# Nanobody variants at a polar site on a Zn-ribbon motif protein

The site on this Zn-ribbon motif protein posed a problem of competition with water. Acidic and other polar side chains, interspersed with a few nonpolar ones, were spread over helix, strands and loops. A binder covering such a surface must replace the hydrogen bonds to water that it disrupts.

Target sequence: MAKPRKKLPSRTVDVNCAACRTALYKYKKGGKGSLVKCFVERISQDYTHTPCTCPGCGQVFARETMIRGTPAYKIIGGKVQVK

Starting nanobody (VHH) sequence: EVQLVESGGGLVQPGGSLRLSCAASGRTSDIYAMAWYRQAPGKGRELVAGIIGFLATRYADSVKGRFTISRDNAKNTLYLQMNSLRPEDTAVYYCAATTRGITYGGLTNPDAFDYWGQGTLVTVSS

Folding the sequences together gives this model.
Amino acid sequence: MAKPRKKLPSRTVDVNCAACRTALYKYKKGGKGSLVKCFVERISQDYTHTPCTCPGCGQVFARETMIRGTPAYKIIGGKVQVK
Amino acid sequence: EVQLVESGGGLVQPGGSLRLSCAASGRTSDIYAMAWYRQAPGKGRELVAGIIGFLATRYADSVKGRFTISRDNAKNTLYLQMNSLRPEDTAVYYCAATTRGITYGGLTNPDAFDYWGQGTLVTVSS
Repeated sequence: MAKPRKKLPSRTVDVNCAACRTALYKYKKGGKGSLVKCFVERISQDYTHTPCTCPGCGQVFARETMIRGTPAYKIIGGKVQVK
Repeated sequence: EVQLVESGGGLVQPGGSLRLSCAASGRTSDIYAMAWYRQAPGKGRELVAGIIGFLATRYADSVKGRFTISRDNAKNTLYLQMNSLRPEDTAVYYCAATTRGITYGGLTNPDAFDYWGQGTLVTVSS
């Protein structure tokens, strides 16, 4: 029996630098699958000092972009870990 | 160590346009986000529009479709293009900046911004 839902479940995930494991974001992830982009409005905590740049090691892990008019950070493959 | 100076305010009739500028100086490479706030008489400061980096913009509902925020890195200048102005847009407009990481939701919290300009008055009146 299906339950009625007004919104999809969301959960907060930790997004860390793959190279040095420094925390980058807490992010409200709405779907399954790998994290290929972060919508800026879904970032609940931002630990970076420069957009898209790891504060621990300086690794650029993403690029600013727009996805259908919505601001996002497109994740560079292999540069982040999600847990 | 960041200084902000607004310009472009003035008196304009309803339906008119103005472009506000905010010249940033000092350690401008440390700026994470910038915003325009406004304060009408007897009210608190409210976000008009904010920008994280150069693309991640946010607008107050009351100005969506009428105002455009942009940031020019080469000139270290924040802009606010204001079209279709209404009497309720009358306020002192302030430029704000932060050098700390800020979320999209944090743009609406004036305590997130460490640097403020002196303000520029916009009066919309017939």

All structures and changes in binding were computed, not measured. Residues are numbered sequentially along each chain, without an antibody numbering scheme.

All three of the nanobody's binding loops (CDRs) initially met the target. In CDR1, Tyr32 lay against the target's Thr48–Pro51 loop. In CDR2, the backbone of Phe54 and Leu55 hydrogen-bonded to target Glu64, while Ala56 rested on target Val40 and Pro71. In CDR3, Thr103 touched target Gln45, and Tyr104 covered target Val40 and Glu41. Each design was made from, and compared with, the best so far, termed the reference.

## 1. Y32R, L55A and Y104Q

The Y32R/L55A/Y104Q form was predicted to grip the target about as tightly as the reference, and was not retained. Its pose differed. Binder residue 32 left the target's Thr48–Pro51 loop for a salt bridge with Glu41 and a hydrogen bond to Thr70. Ala55 moved from target Glu64 and Thr65 to Ile43–Gln45, while Gln104 exchanged target Val40 and Glu41 for Pro51, Glu64 and Tyr73. The new contacts apparently offset those lost.

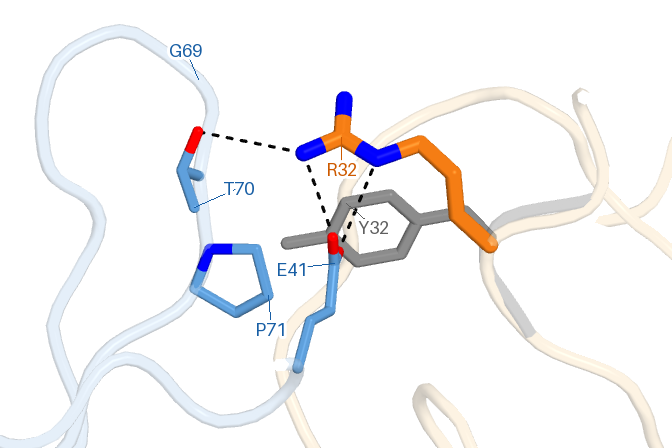
Y32R near target Glu41 and Thr70, with the old binder laid onto the new pose (old side chain gray, new orange, target residues blue). Dashes in these pictures mark polar contacts in a single prediction; only those that persist from model to model count as bonds in the text.

## 2. I52G and T57I

The I52G/T57I variant's computed affinity was lower than the reference's. Binder Ile52 had only grazed target Val40, Glu64 and Tyr73, and Thr57 had brushed target Pro71. The variant could not be placed reliably. Such light contacts explained little, although glycine may have made CDR2 more flexible.

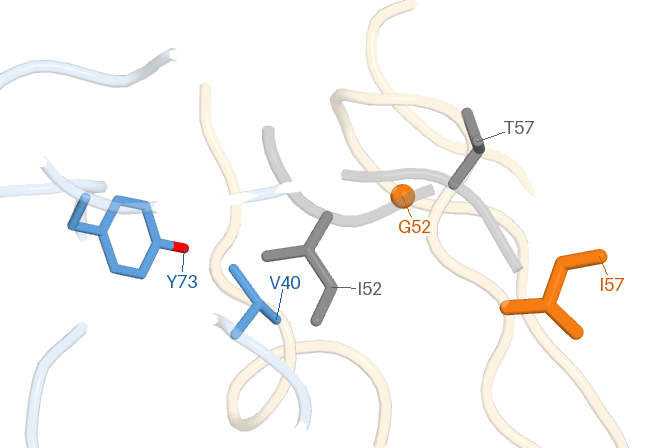
I52G and T57I with target Val40 and Tyr73.

## 3. Y32E, F54M and I102T

When Y32E, F54M and I102T were introduced, the modelled complex was weaker, with no dependable pose. Binder Tyr32 had hydrogen-bonded to target Asp46 and Thr48, Phe54 had bound target Glu64 through its backbone, and Ile102 had skimmed target Asp46. A glutamate near that aspartate might be repelled, but its effect was not isolated.

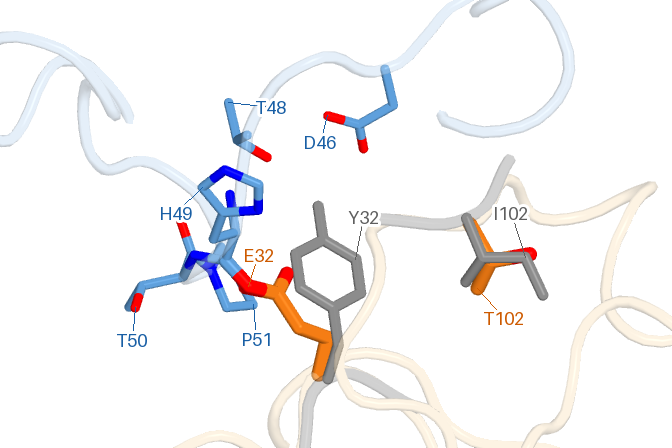
Y32E and I102T beside target Asp46 and Thr48–Pro51.

## 4. F54V, I102F and Y104K

The predicted interaction between the target and the F54V/I102F/Y104K variant suffered, and its geometry was uncertain. Lysine removed the binder ring that had covered target Val40 and Glu41. Any attraction to that glutamate was apparently insufficient when combined with reshaped side chains near target Glu64 and Asp46.

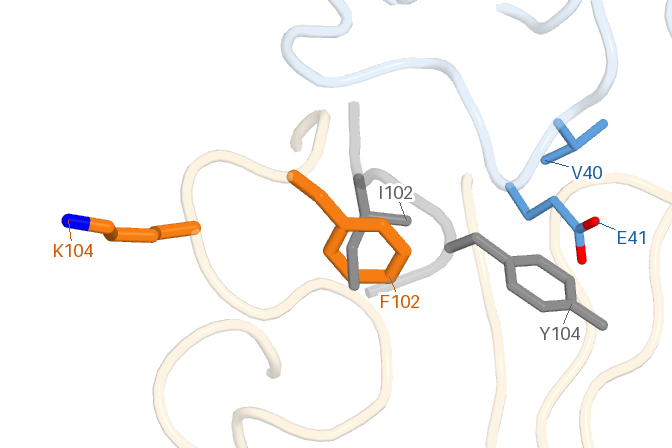
Y104K and I102F laid onto the reference pose, with target Val40 and Glu41.

## 5. Y32F, G53N and F54N

The Y32F/G53N/F54N form was expected to hold the target less tightly, and no clear pose emerged. Phenylalanine lacked the hydroxyl that binder Tyr32 had offered to target Asp46 and Thr48. Asparagine also added bulk where Gly53 had lightly touched target Pro51 and Glu64. Either change, or the loss of the Phe54 ring, could have contributed.

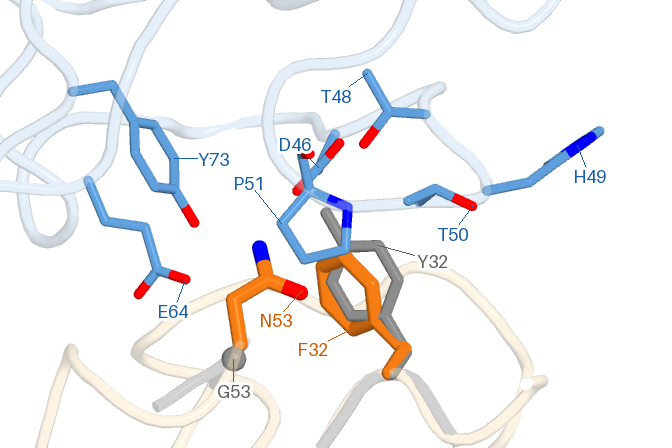
Y32F and G53N on the reference pose, near target Asp46, Thr48–Pro51, Glu64 and Tyr73.

## 6. I102N

The I102N variant's affinity appeared lower than the reference's in the prediction. Binder Ile102 had made only marginal contact with target Asp46, yet this single mutation left no trustworthy pose. Since asparagine is similar in size, the branched, nonpolar character of isoleucine may have mattered, perhaps in shaping CDR3.

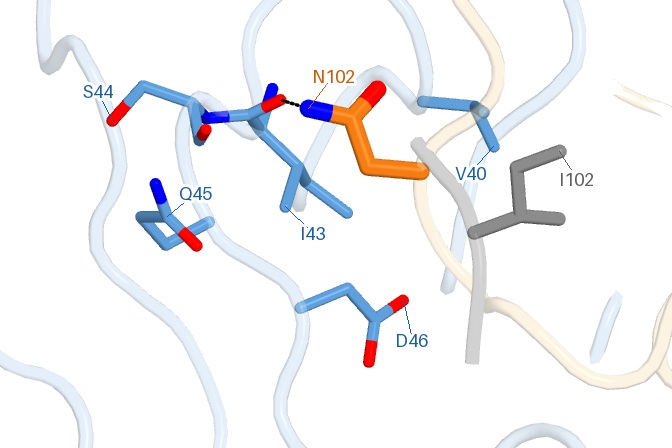
I102N with target Val40 and Ile43–Asp46.

## 7. F54N, I102H and T103N

With F54N, I102H and T103N in place, the computed complex was weaker and its arrangement unresolved. The binder lost nonpolar side chains near target Glu64 and Asp46, along with the threonine that had rested on target Gln45. The result was consistent with a preference for Ile102, without testing it separately.

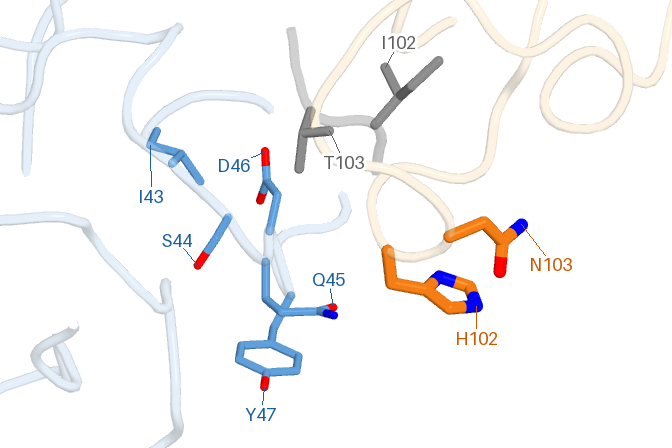
T103N and I102H overlaid on the reference pose, beside target Ile43–Tyr47.

## 8. Y32L, F54H and T103L

Predicted binding suffered in the Y32L/F54H/T103L variant, which had no reliable placement. At binder position 32, leucine could supply neither tyrosine's hydrogen bonds nor its flat face against the target loop. Leu103 brought a larger, nonpolar group to a position that had met polar target Gln45. Neither effect could be separated from that of His54.

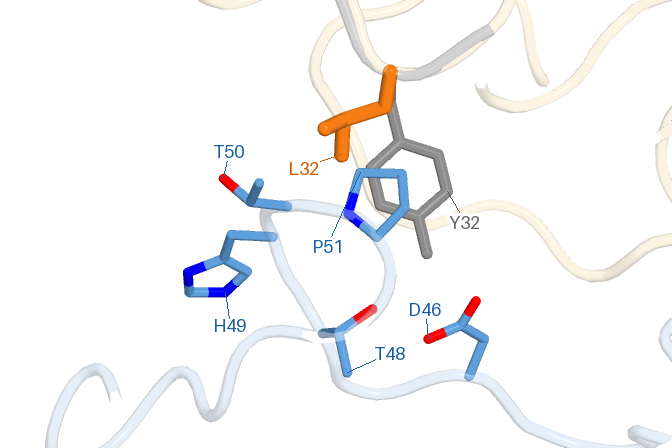
Y32L on the reference pose, with target Asp46 and Thr48–Pro51.

## 9. Y32H and D114N

The Y32H/D114N form was predicted to grip the target more tightly and became the reference. Like tyrosine, binder His32 hydrogen-bonded to target Asp46 and lay against His49 and Pro51. It gave up target Thr48 and Thr50 but added a hydrogen bond to the His49 backbone. Binder Gly101 gained a backbone-to-backbone hydrogen bond with target Thr48, and Thr103 shifted from target Gln45 to Ser44.

The smaller ring may have let CDR3 approach the target loop. Binder residue 114 had no persistent target contact in either form, although removing its charge could also have contributed.

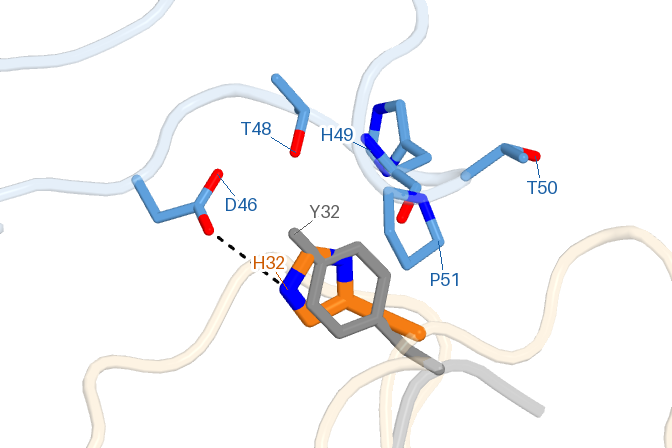
Y32H against target Asp46 and Thr48–Pro51.

## 10. I31M, G101M and Y104H

The I31M/G101M/Y104H variant's computed affinity was far lower than that of the new reference. No convincing pose remained. Glycine permits backbone angles unfavorable to other residues, so methionine at binder position 101 may have disrupted the bond to target Thr48. The mutations also altered Tyr104, which had covered target Val40 and Glu41, and Ile31, which had grazed target Pro51.

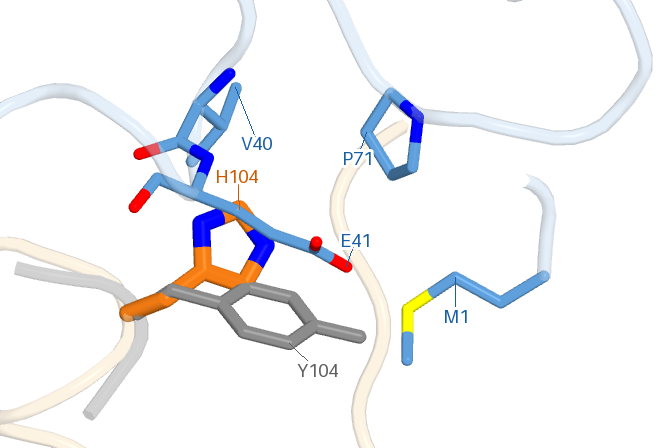
Y104H laid onto the reference pose, near target Val40, Glu41 and Pro71.

## 11. L55D and G101L

When L55D and G101L were introduced, the modelled complex was far weaker and lacked a settled pose. Binder Leu55 had rested on target Glu64 and Thr65, where aspartate would bring like charges together. Gly101, the backbone partner of target Thr48, was again replaced by a bulky residue. Either mutation could have accounted for the loss.

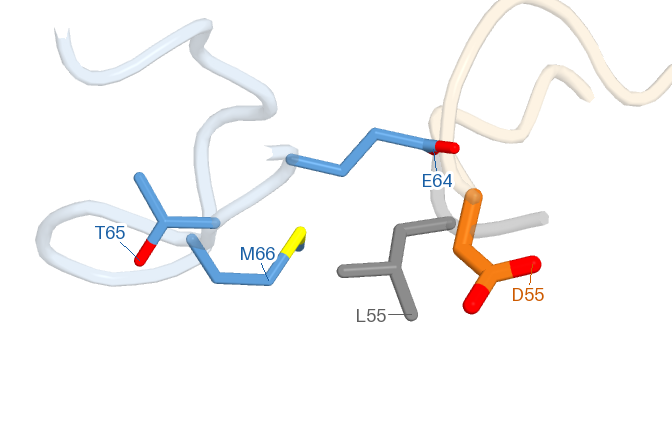
L55D on the reference pose, beside target Glu64, Thr65 and Met66.

## 12. H32N

The predicted interaction between the target and the H32N variant suffered. Binder Asn32 kept the hydrogen bond to the target's His49 backbone, but lost both the bond to Asp46 and the packing against His49 and Pro51. This single mutation suggested that histidine's value lay in combining hydrogen bonding with the reach and flat surface of a ring.

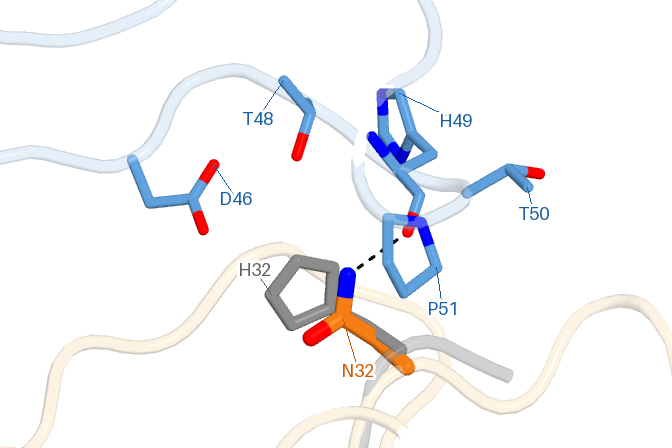
H32N with target Asp46 and Thr48–Pro51.

## 13. F54N, L55N and T99E

The F54N/L55N/T99E form was expected to hold the target far less tightly, and could not be positioned with confidence. All three original binder residues had made backbone hydrogen bonds, Phe54 and Leu55 to target Glu64 and Thr99 to target His49. Such bonds depend on loop shape, which the mutations may have disturbed while also removing leucine's nonpolar surface.

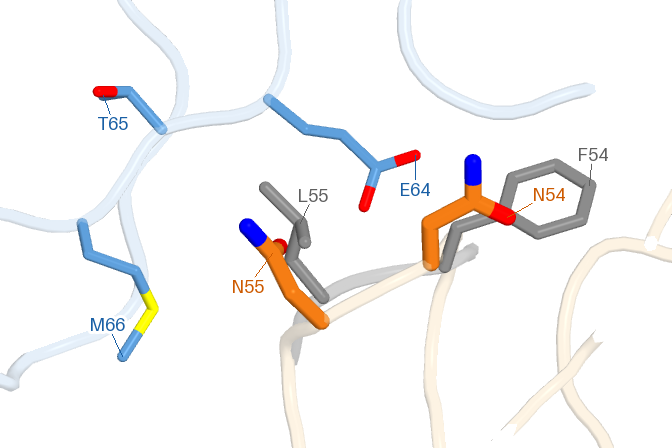
L55N and F54N overlaid on the reference pose, with target Glu64–Met66.

## 14. T98V

The T98V variant's predicted affinity was far higher than the reference's, and the mutation was carried forward. Neither threonine nor valine at binder position 98 made lasting contact with the target, but binder Leu55 now also reached target Met66. Valine replaces a hydroxyl with a methyl group while preserving shape. The benefit was therefore probably indirect, perhaps through better internal packing that settled the binding loops.

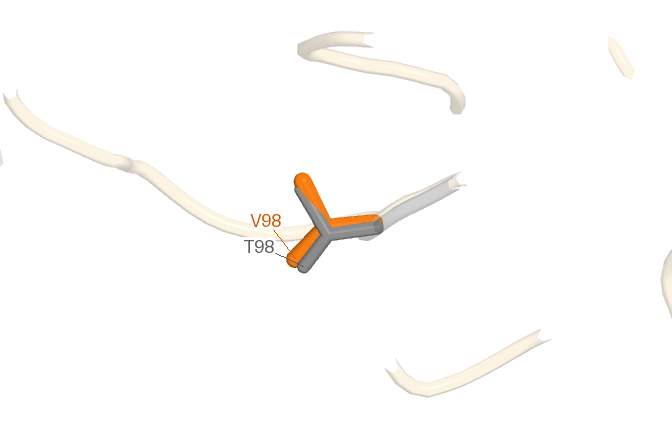
T98V, with no target residue close enough to be drawn.

## 15. S29D, F54L and A112N

When S29D, F54L and A112N were introduced, the computed complex was tighter, and this design became the reference. Binder residues 29 and 54 kept their backbone hydrogen bonds to target Thr50 and Glu64, respectively, and residue 112 still had no stable contact with the target. The unchanged contacts did not explain the gain.

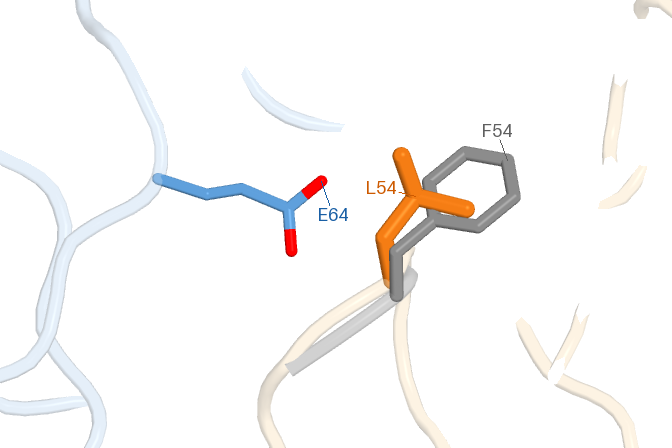
F54L beside target Glu64.

## 16. D29S

The predicted interaction between the target and the D29S variant was essentially unaffected, so the reference kept Asp29. Both binder residues hydrogen-bonded to target Thr50 through the backbone, which plausibly explained the tolerance. This reversion suggested that the preceding gain came from F54L, A112N or both.

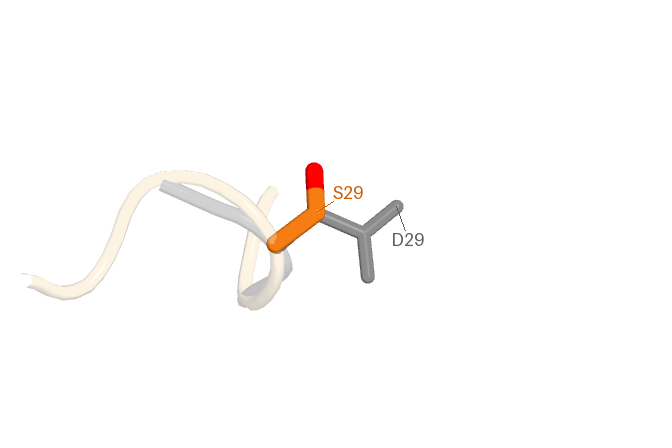
D29S, with no target residue near enough to be shown.

## What the predictions favored

Design 15 was the best overall, with predicted binding far better than that of the starting nanobody. It carried S29D, Y32H, F54L, T98V, A112N and D114N, and its interface was modelled with confidence.

Final sequence: EVQLVESGGGLVQPGGSLRLSCAASGRTDDIHAMAWYRQAPGKGRELVAGIIGLLATRYADSVKGRFTISRDNAKNTLYLQMNSLRPEDTAVYYCAAVTRGITYGGLTNPDNFNYWGQGTLVTVSS

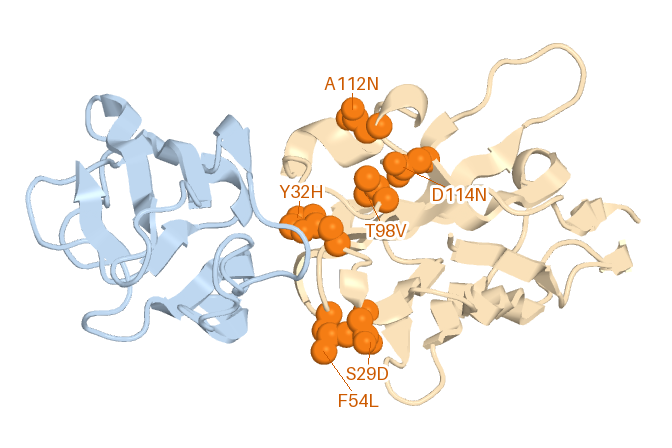
The final complex, with the target pale blue, the binder pale orange and side chains that differ from the start as orange spheres.

The predictions favored a compact, hydrogen-bonding ring at binder position 32, where histidine engaged target Asp46, His49 and Pro51. Packing came from Leu55 on target Glu64–Met66, the small Ala56 on target Val40 and Pro71, Thr103 on target Ser44, and the aromatic Tyr104 on target Val40 and Glu41, although none of these was tested alone. The binder's backbone supplied much of the polar recognition, joining position 29 to target Thr50, positions 54 and 55 to target Glu64, and Gly101 to target Thr48. Serine and aspartate served about equally at 29, while leucine was the only replacement at 54 found in an improved design.

Branched nonpolar residues were favored at binder positions 98 and 102, despite little or no target contact. The clearest changes to avoid were asparagine at 32 or 102 and a return to threonine at 98. On the less direct evidence of combined mutations, the predictions also favored keeping bulky side chains out of position 101 and acidic or other polar ones out of position 55.